# Mutating a helical minibinder against a Microbacterium RelE/ParE toxin

A tryptophan in a loop near the N terminus marks one edge of a largely helical site on the target, a type II toxin-antitoxin system RelE/ParE family toxin from Microbacterium. Binding was never measured, and all structures and outcomes described here were computed.

Target sequence: MTKKWVRTRTTAETELQSAIAYYLDEGAADAALGLVDEFEAALDAIGSHPTIGSPRLEIELGIPGVRVFALRTYPYVIIYFDTPEFVDVRHVLHSSRDIPNRLAD

Starting 85-residue minibinder: MDEEELEKKGERVRREFREELEKVEKEEGLDDEERIQKIAAILKRIQSKALAQTTDPKQKLYIYLIFRLMGSWLIRYYAERRKRQ

This is the structural model for those sequences.
Amino acid sequence: MTKKWVRTRTTAETELQSAIAYYLDEGAADAALGLVDEFEAALDAIGSHPTIGSPRLEIELGIPGVRVFALRTYPYVIIYFDTPEFVDVRHVLHSSRDIPNRLAD
Amino acid sequence: MDEEELEKKGERVRREFREELEKVEKEEGLDDEERIQKIAAILKRIQSKALAQTTDPKQKLYIYLIFRLMGSWLIRYYAERRKRQ
Repeated sequence: MTKKWVRTRTTAETELQSAIAYYLDEGAADAALGLVDEFEAALDAIGSHPTIGSPRLEIELGIPGVRVFALRTYPYVIIYFDTPEFVDVRHVLHSSRDIPNRLAD
Repeated sequence: MDEEELEKKGERVRREFREELEKVEKEEGLDDEERIQKIAAILKRIQSKALAQTTDPKQKLYIYLIFRLMGSWLIRYYAERRKRQ
């Protein structure tokens, strides 16, 4: 099975870094480690099955190709675009955030 | 050290890696194996430098996790390039 290239944008990297820093600052080292483990597994899954994320935001907002993959253990979602050549990971956001507003930026 | 200090350190480390990666990508006469080896050596060097500059266990774990993510990106990037060749 051939995996599609998964590219992470600087924005998504910064957002993941902030989540890691948050857990470490709160003294939750195991949560920070688990977040990284689950994020890496999520990117592998998305690369293997680019349509695995929900297309709900594409339908709701009219933004072509946008998909949402929710992490299981952590309250974060991966916002990505499935393009013909690669998967473009744009955001890593806390689930409580107003996701439509963040995409309008 | 607070959340903002960790974030600034992470940003500096990522920027340094991207600058070194750009130099390796522009270097002529390298095959993909040579590029992979140079990039891996760059990651090791930057990680060792960052760890040597801190004694705080929280910062050390942060540095470890950031470099783990950058290593995963390297593997994905070069796996894709090999498929295109």

The binder's first helix lay along target residues Glu13 to Asp25. Its third helix covered a hydrophobic strip that included target Ile20, Leu24 and Val36, with charged contacts on either side, and extended to target Trp5. Each design was made from the best one so far, the incumbent, and compared with it. All mutations were in the binder.

## 1. p.Leu61Pro + p.Tyr77His

For p.Leu61Pro + p.Tyr77His, predicted binding moved sharply downward. Binder Leu61 had rested against target Leu24 and Ala29, and binder Tyr77 against target Trp5, but the variant could not be placed reliably on the target. Proline lacks a backbone amide hydrogen and may have distorted the third helix, although the histidine's share was not separated. The starting design remained the incumbent.

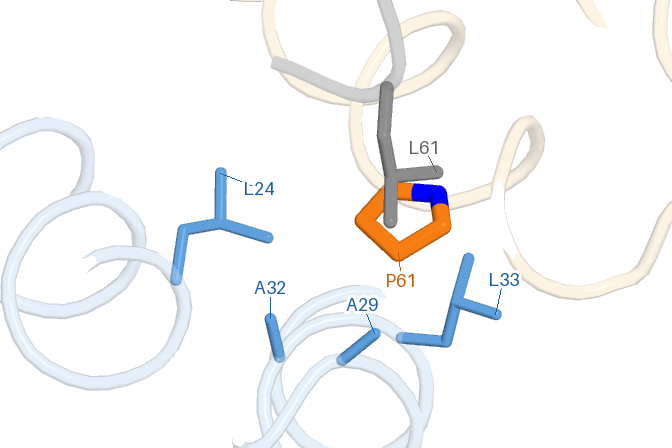
The p.Leu61Pro site with target Leu24, Ala29, Ala32 and Leu33, showing the old side chain in gray, the new one in orange and target residues in blue. Only one of the repeated predictions is pictured each time, with dashes for its possible hydrogen bonds; a bond that most other predictions lack is treated as absent in the text.

## 2. p.Glu3Ile

Incorporating p.Glu3Ile left predicted affinity about the same, and it was not kept. Binder Glu3 had touched target Ala21, Tyr22 and Asp25, placing like charges close together. Isoleucine removed that repulsion but gave up Tyr22, while binder Lys58 lost its packing and its salt bridge to target Asp25. These effects may have cancelled.

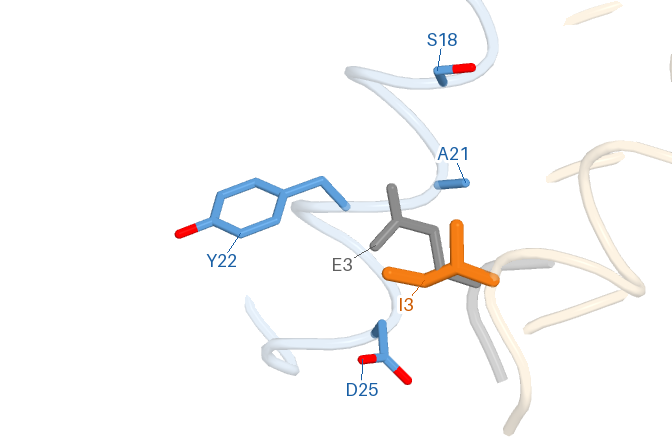
The p.Glu3Ile site with target Ala21, Tyr22 and Asp25.

## 3. p.Glu7Lys

The p.Glu7Lys substitution was essentially neutral for predicted affinity and was set aside. Lysine still lay against target Ser18 but lacked the glutamate's hydrogen bond to it, and binder Leu61 picked up target Leu33. Tolerance of a charge reversal suggested that this hydrogen bond contributed little.

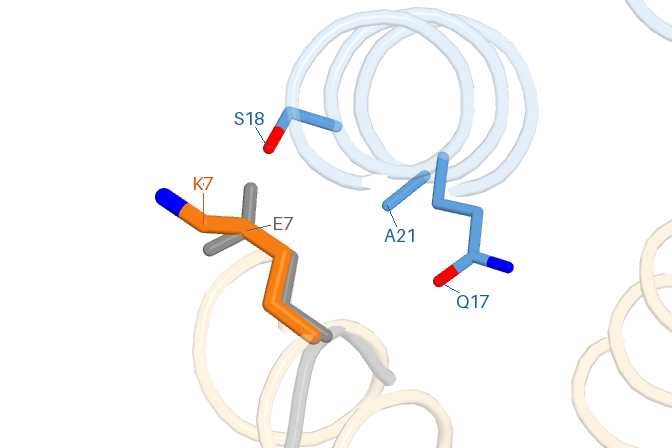
The p.Glu7Lys site with target Gln17, Ser18 and Ala21.

## 4. p.Tyr62Phe

With p.Tyr62Phe, predicted binding moved upward, and this design became the incumbent. In the third helix, binder Tyr62 had contacted target Gln17, Ile20, Ala21 and Leu24. Phenylalanine retained the nonpolar partners and, in this model, drew away from Gln17. The ring probably suited this hydrophobic patch better without a hydroxyl, which is costly to bury unpaired.

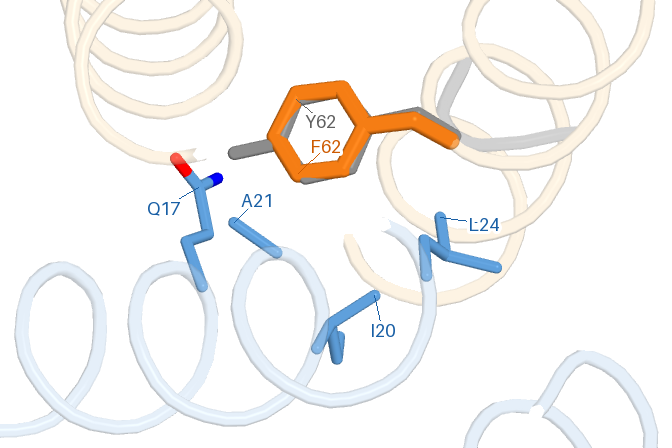
The p.Tyr62Phe site with target Gln17, Ile20, Ala21 and Leu24.

## 5. p.Arg14Thr + p.Arg84Ala

Incorporating p.Arg14Thr + p.Arg84Ala barely altered predicted affinity, so neither was retained. Binder Arg14 had formed a salt bridge with target Glu13 and hydrogen bonds with target Thr14 and Gln17; threonine preserved only the bond to Gln17. Alanine abandoned the contact of binder Arg84 with target Trp5, while binder Phe62 reached target Gln17. Both arginines appeared dispensable.

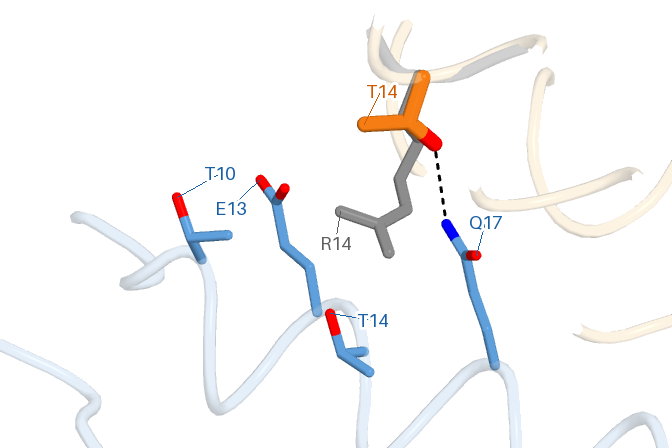
The p.Arg14Thr site with target Glu13, Thr14 and Gln17.

## 6. p.Asp2Asn + p.Glu3Gln

The p.Asp2Asn + p.Glu3Gln pair enhanced predicted affinity, and both were carried forward. Binder residue 2 only grazed target Asp25 before and after. Binder Gln3 kept the glutamate's contacts with target Ala21, Tyr22 and Asp25 without the negative charge. Elsewhere, binder Leu65 met target Leu33 and binder Tyr77 regained target Trp5. Relieving repulsion while preserving shape was a plausible explanation, though neither mutation was tested alone.

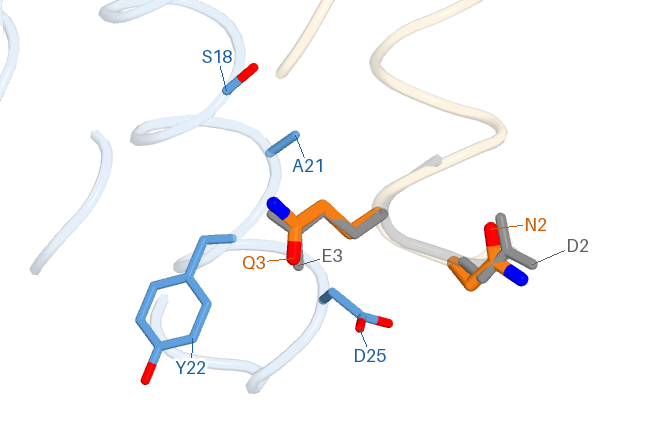
The p.Asp2Asn + p.Glu3Gln sites with target Ala21, Tyr22 and Asp25.

## 7. p.Met1Val + p.Tyr77Glu

For p.Met1Val + p.Tyr77Glu, the predicted direction of binding was upward, and both joined the incumbent. Binder Val1, like the methionine, merely brushed target Asp25. Binder Glu77 lay against target Trp5 as the tyrosine had, so that contact did not require an aromatic ring. The contacts did not explain the gain or show which mutation supplied it.

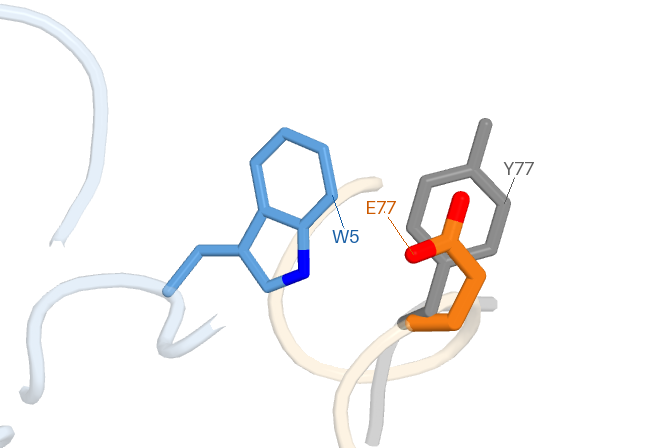
The p.Tyr77Glu site with target Trp5.

## 8. p.Glu11Thr + p.Lys83Arg

Incorporating p.Glu11Thr + p.Lys83Arg made little difference to predicted affinity, and the incumbent stood. Binder Thr11 hydrogen bonded to target Gln17, which the glutamate had scarcely reached, as did the backbone of binder Glu7. Binder residue 83 stayed clear of the target. The new bonds may have been offset, since binder Arg14 lost its packing and binder Ser72 its hydrogen bond to target Glu40.

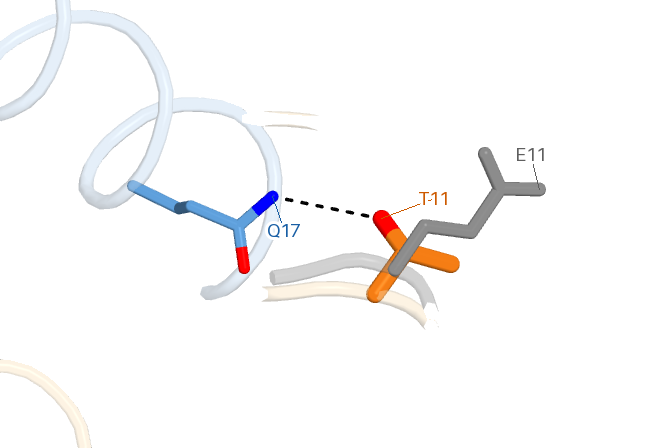
The p.Glu11Thr site with target Gln17.

## 9. p.Glu25Gln + p.Arg35Lys

The p.Glu25Gln + p.Arg35Lys pair was neutral in predicted affinity and was not adopted. These binder positions, in the first and second helices, had no lasting contact with the target before or after, consistent with the lack of effect.

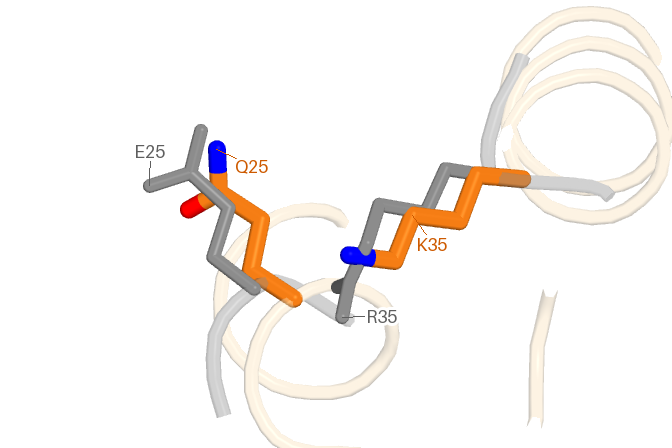
The p.Glu25Gln + p.Arg35Lys sites, with no target residue near enough to be drawn.

## 10. p.Met70Phe + p.Arg81Ala

With p.Met70Phe + p.Arg81Ala, predicted binding went down, and the pair was rejected. Unlike the methionine, binder Phe70 reached target Glu13 and Gln17, while alanine removed the contact of binder Arg81 with target Trp5. Binder Trp73 gained target Phe39 and Leu43, but binder Leu69 lost Phe39 and binder Arg68 stopped packing against target Glu40. Either a bulky ring against polar residues or the loss at Trp5 could have been responsible.

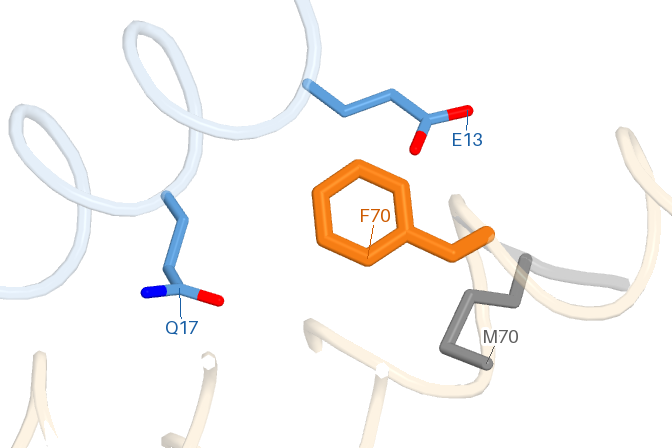
The p.Met70Phe site with target Glu13 and Gln17.

## 11. p.Gly10Asn + p.Arg14Phe

Incorporating p.Gly10Asn + p.Arg14Phe greatly reduced predicted affinity, and neither was kept. Binder Asn10 hydrogen bonded to target Gln17, which the glycine had hardly touched. Binder Phe14 lost the arginine's hold on target Thr14 and only skimmed Gln17. Binder Lys58, Arg68 and Leu69 also shed packing contacts. Because threonine had been tolerated at position 14, the ring or the added bulk at position 10 seemed a likelier cause than loss of the arginine.

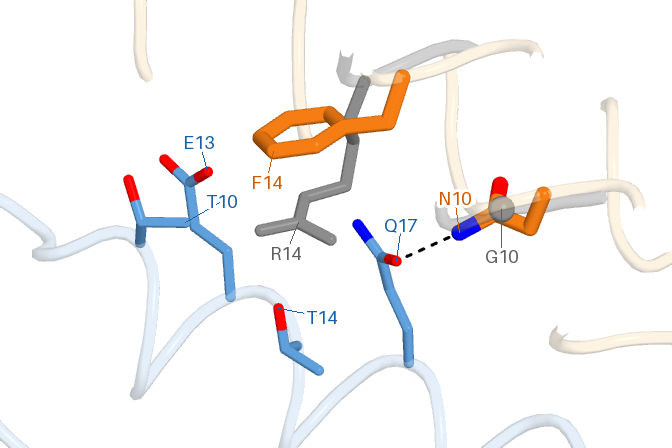
The p.Gly10Asn + p.Arg14Phe sites with target Glu13, Thr14 and Gln17.

## 12. p.Arg14Thr + p.Lys83Arg

The p.Arg14Thr + p.Lys83Arg combination had no clear effect on predicted affinity and was dropped. The binder's new threonine traded the arginine's contacts with target Thr14 and Gln17 for a hydrogen bond to Gln17. Binder Arg83 reached the backbone of target Lys3, and binder Arg68 lost packing against target Glu40. The added peripheral bonding brought no evident net benefit.

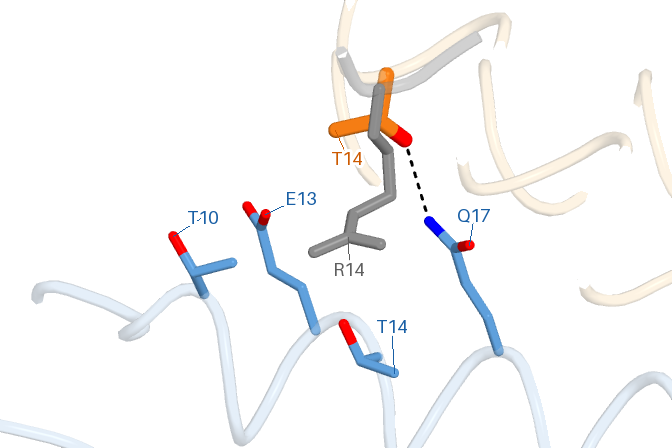
The p.Arg14Thr site with target Glu13, Thr14 and Gln17.

## 13. p.Glu11Thr

For p.Glu11Thr alone, predicted binding moved in neither direction, leaving the incumbent in place. Binder Thr11 and the backbone of binder Glu7 again bonded to target Gln17. Binder Arg14 lost its packing on target Thr14 and Gln17, and binder Arg68 its packing on target Glu40. The threonine apparently exchanged contacts without strengthening the interface.

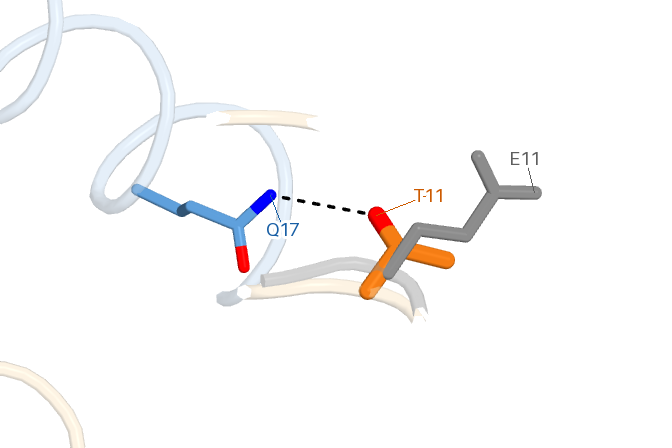
The p.Glu11Thr site with target Gln17.

## 14. p.Leu6Phe + p.Phe62Glu

Incorporating p.Leu6Phe + p.Phe62Glu lowered predicted affinity steeply, and the pair was discarded. Binder Leu6 had rested on target Ala21, and binder Phe62 on target Gln17, Ile20, Ala21 and Leu24. No dependable binding arrangement emerged for the variant. A carboxylate would be poorly accommodated on this hydrophobic patch, though crowding by binder Phe6 could also have contributed.

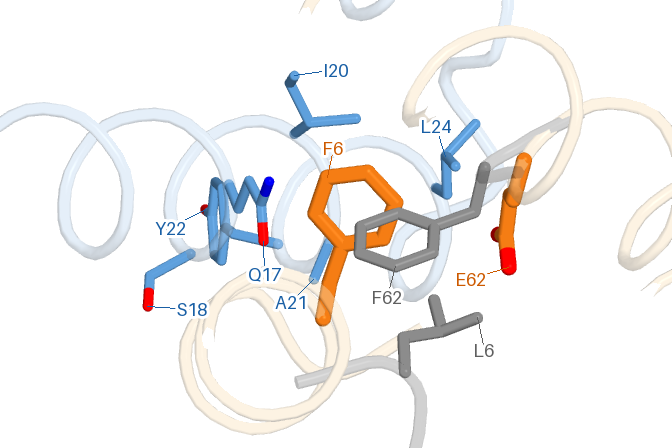
The p.Leu6Phe + p.Phe62Glu variant laid onto the earlier design's pose, with target Gln17, Ile20, Ala21 and Leu24.

## 15. p.Phe62Gln + p.Arg84His

The p.Phe62Gln + p.Arg84His pair strongly reduced predicted affinity and was rejected. Of the phenylalanine's partners, binder Gln62 kept only target Leu24. Histidine lost the faint contacts of binder Arg84 around target Trp5, and binder Arg14 let go of target Thr14. Since alanine at position 84 had been tolerated in design 5, the loss of nonpolar packing at position 62 was the more probable cause.

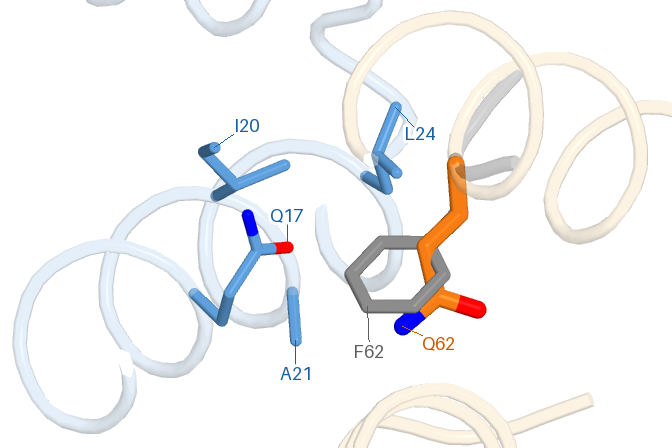
The p.Phe62Gln site with target Gln17, Ile20, Ala21 and Leu24.

## 16. p.Glu7Ile + p.Arg68Lys

With p.Glu7Ile + p.Arg68Lys, predicted binding declined, and the incumbent was retained. Binder Ile7 touched target Ser18 without a hydrogen bond. Binder Arg68 had lain against target Val36 and formed salt bridges with target Asp37 and Glu40; lysine kept only the bridge to Asp37. As losing the Ser18 bond had been harmless in design 3, the result pointed tentatively to arginine's longer reach and broader charged group.

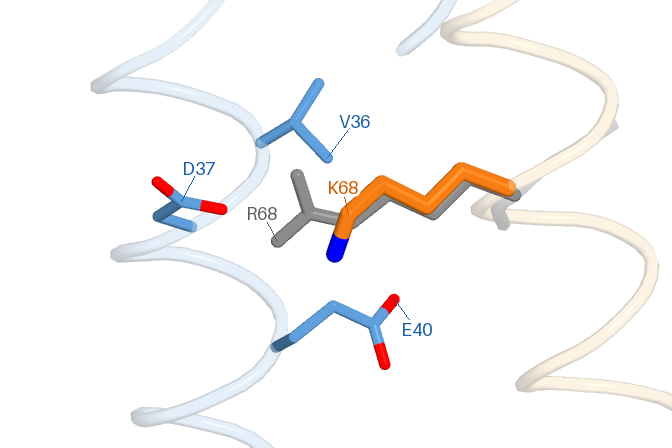
The p.Arg68Lys site with target Val36, Asp37 and Glu40.

## 17. p.Lys58Glu

Incorporating p.Lys58Glu reduced predicted affinity, and it was not kept. Binder Lys58 had stretched across target Leu24 to form a salt bridge with target Asp25. Glutamate made only glancing contact with target Leu24 and Gly27. The reversal probably replaced attraction with repulsion, besides sacrificing the packing of the lysine's aliphatic stem.

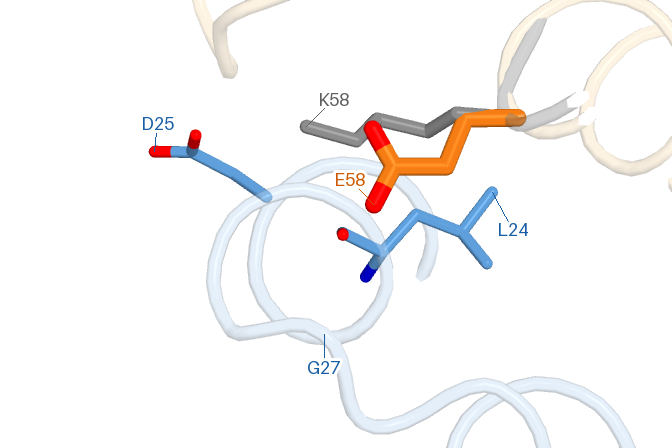
The p.Lys58Glu site with target Leu24, Asp25 and Gly27.

## 18. p.Arg14Thr

The p.Arg14Thr substitution alone was neutral for predicted affinity and was not adopted. A hydrogen bond to target Gln17 again replaced the arginine's packing and its bond to target Thr14. In agreement with designs 5 and 12, a small polar side chain appeared sufficient here.

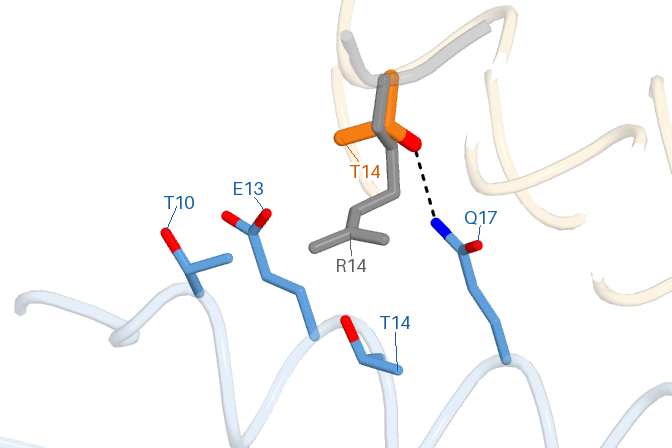
The p.Arg14Thr site with target Glu13, Thr14 and Gln17.

## 19. p.Gln3Trp + p.Arg68Lys

For p.Gln3Trp + p.Arg68Lys, predicted binding fell sharply, and neither was carried forward. Binder Trp3 kept target Ala21 and Asp25 but lost Tyr22, and binder Lys58 lost its salt bridge to Asp25, as it had with isoleucine at position 3. Binder Lys68 bridged both target Asp37 and Glu40 but lacked the arginine's packing. The bulky indole and the weaker packing may both have contributed.

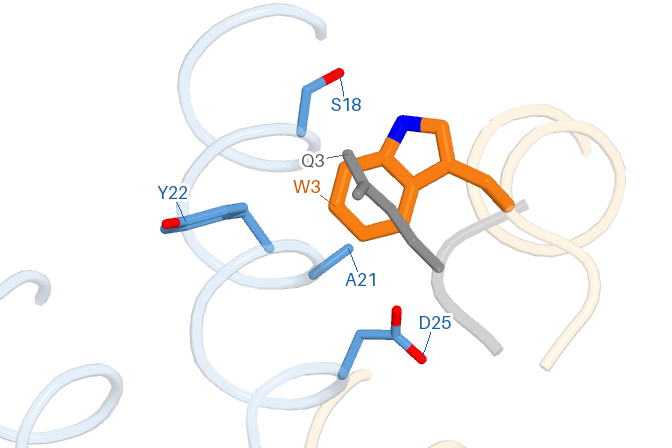
The p.Gln3Trp site with target Ala21, Tyr22 and Asp25.

## The best design and the preferences of the site

Design 7 was the best overall, carrying p.Met1Val + p.Asp2Asn + p.Glu3Gln + p.Tyr62Phe + p.Tyr77Glu. Its interface was modelled with confidence, and its predicted binding was far better than that of the starting design.

Best design: VNQEELEKKGERVRREFREELEKVEKEEGLDDEERIQKIAAILKRIQSKALAQTTDPKQKLFIYLIFRLMGSWLIREYAERRKRQ

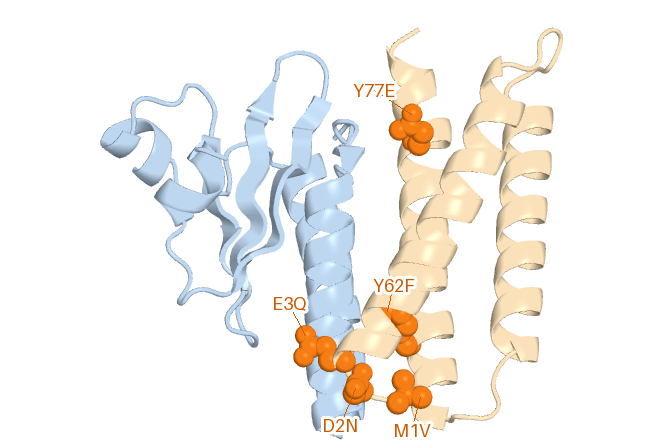
The whole final complex, with the target in pale blue, the binder in pale orange and side chains that differ from the start as orange spheres.

The predictions favored a nonpolar face on the binder's third helix. At its center, Phe62 covered target Ile20, Ala21 and Leu24, and outperformed tyrosine. Binder Leu61, Leu65 and Leu69 extended this face over target Ala29, Ala32, Val36, Leu16 and Phe39, although the latter two leucines were never varied.

Positive charges were favored on either side: binder Lys58 opposite target Asp25, and Arg68 opposite target Asp37 and Glu40. Both designs with lysine at position 68 fared worse, though each carried another mutation. Near target Asp25, the preferred combination was the neutral amides of binder Asn2 and Gln3. Target Trp5 was contacted by binder Glu77, Glu80 and Arg81 and needed no aromatic partner, while binder positions 7, 11 and 14 accepted alternative polar residues without gain.

The predictions argued against an acidic residue at binder position 58 and, on the evidence of paired mutations, against polar or charged residues at 62, proline at 61, and bulky rings at 3, 14 or 70. Extra hydrogen bonds to target Gln17 brought no predicted advantage, so hydrophobic packing and the flanking charges appeared to take priority.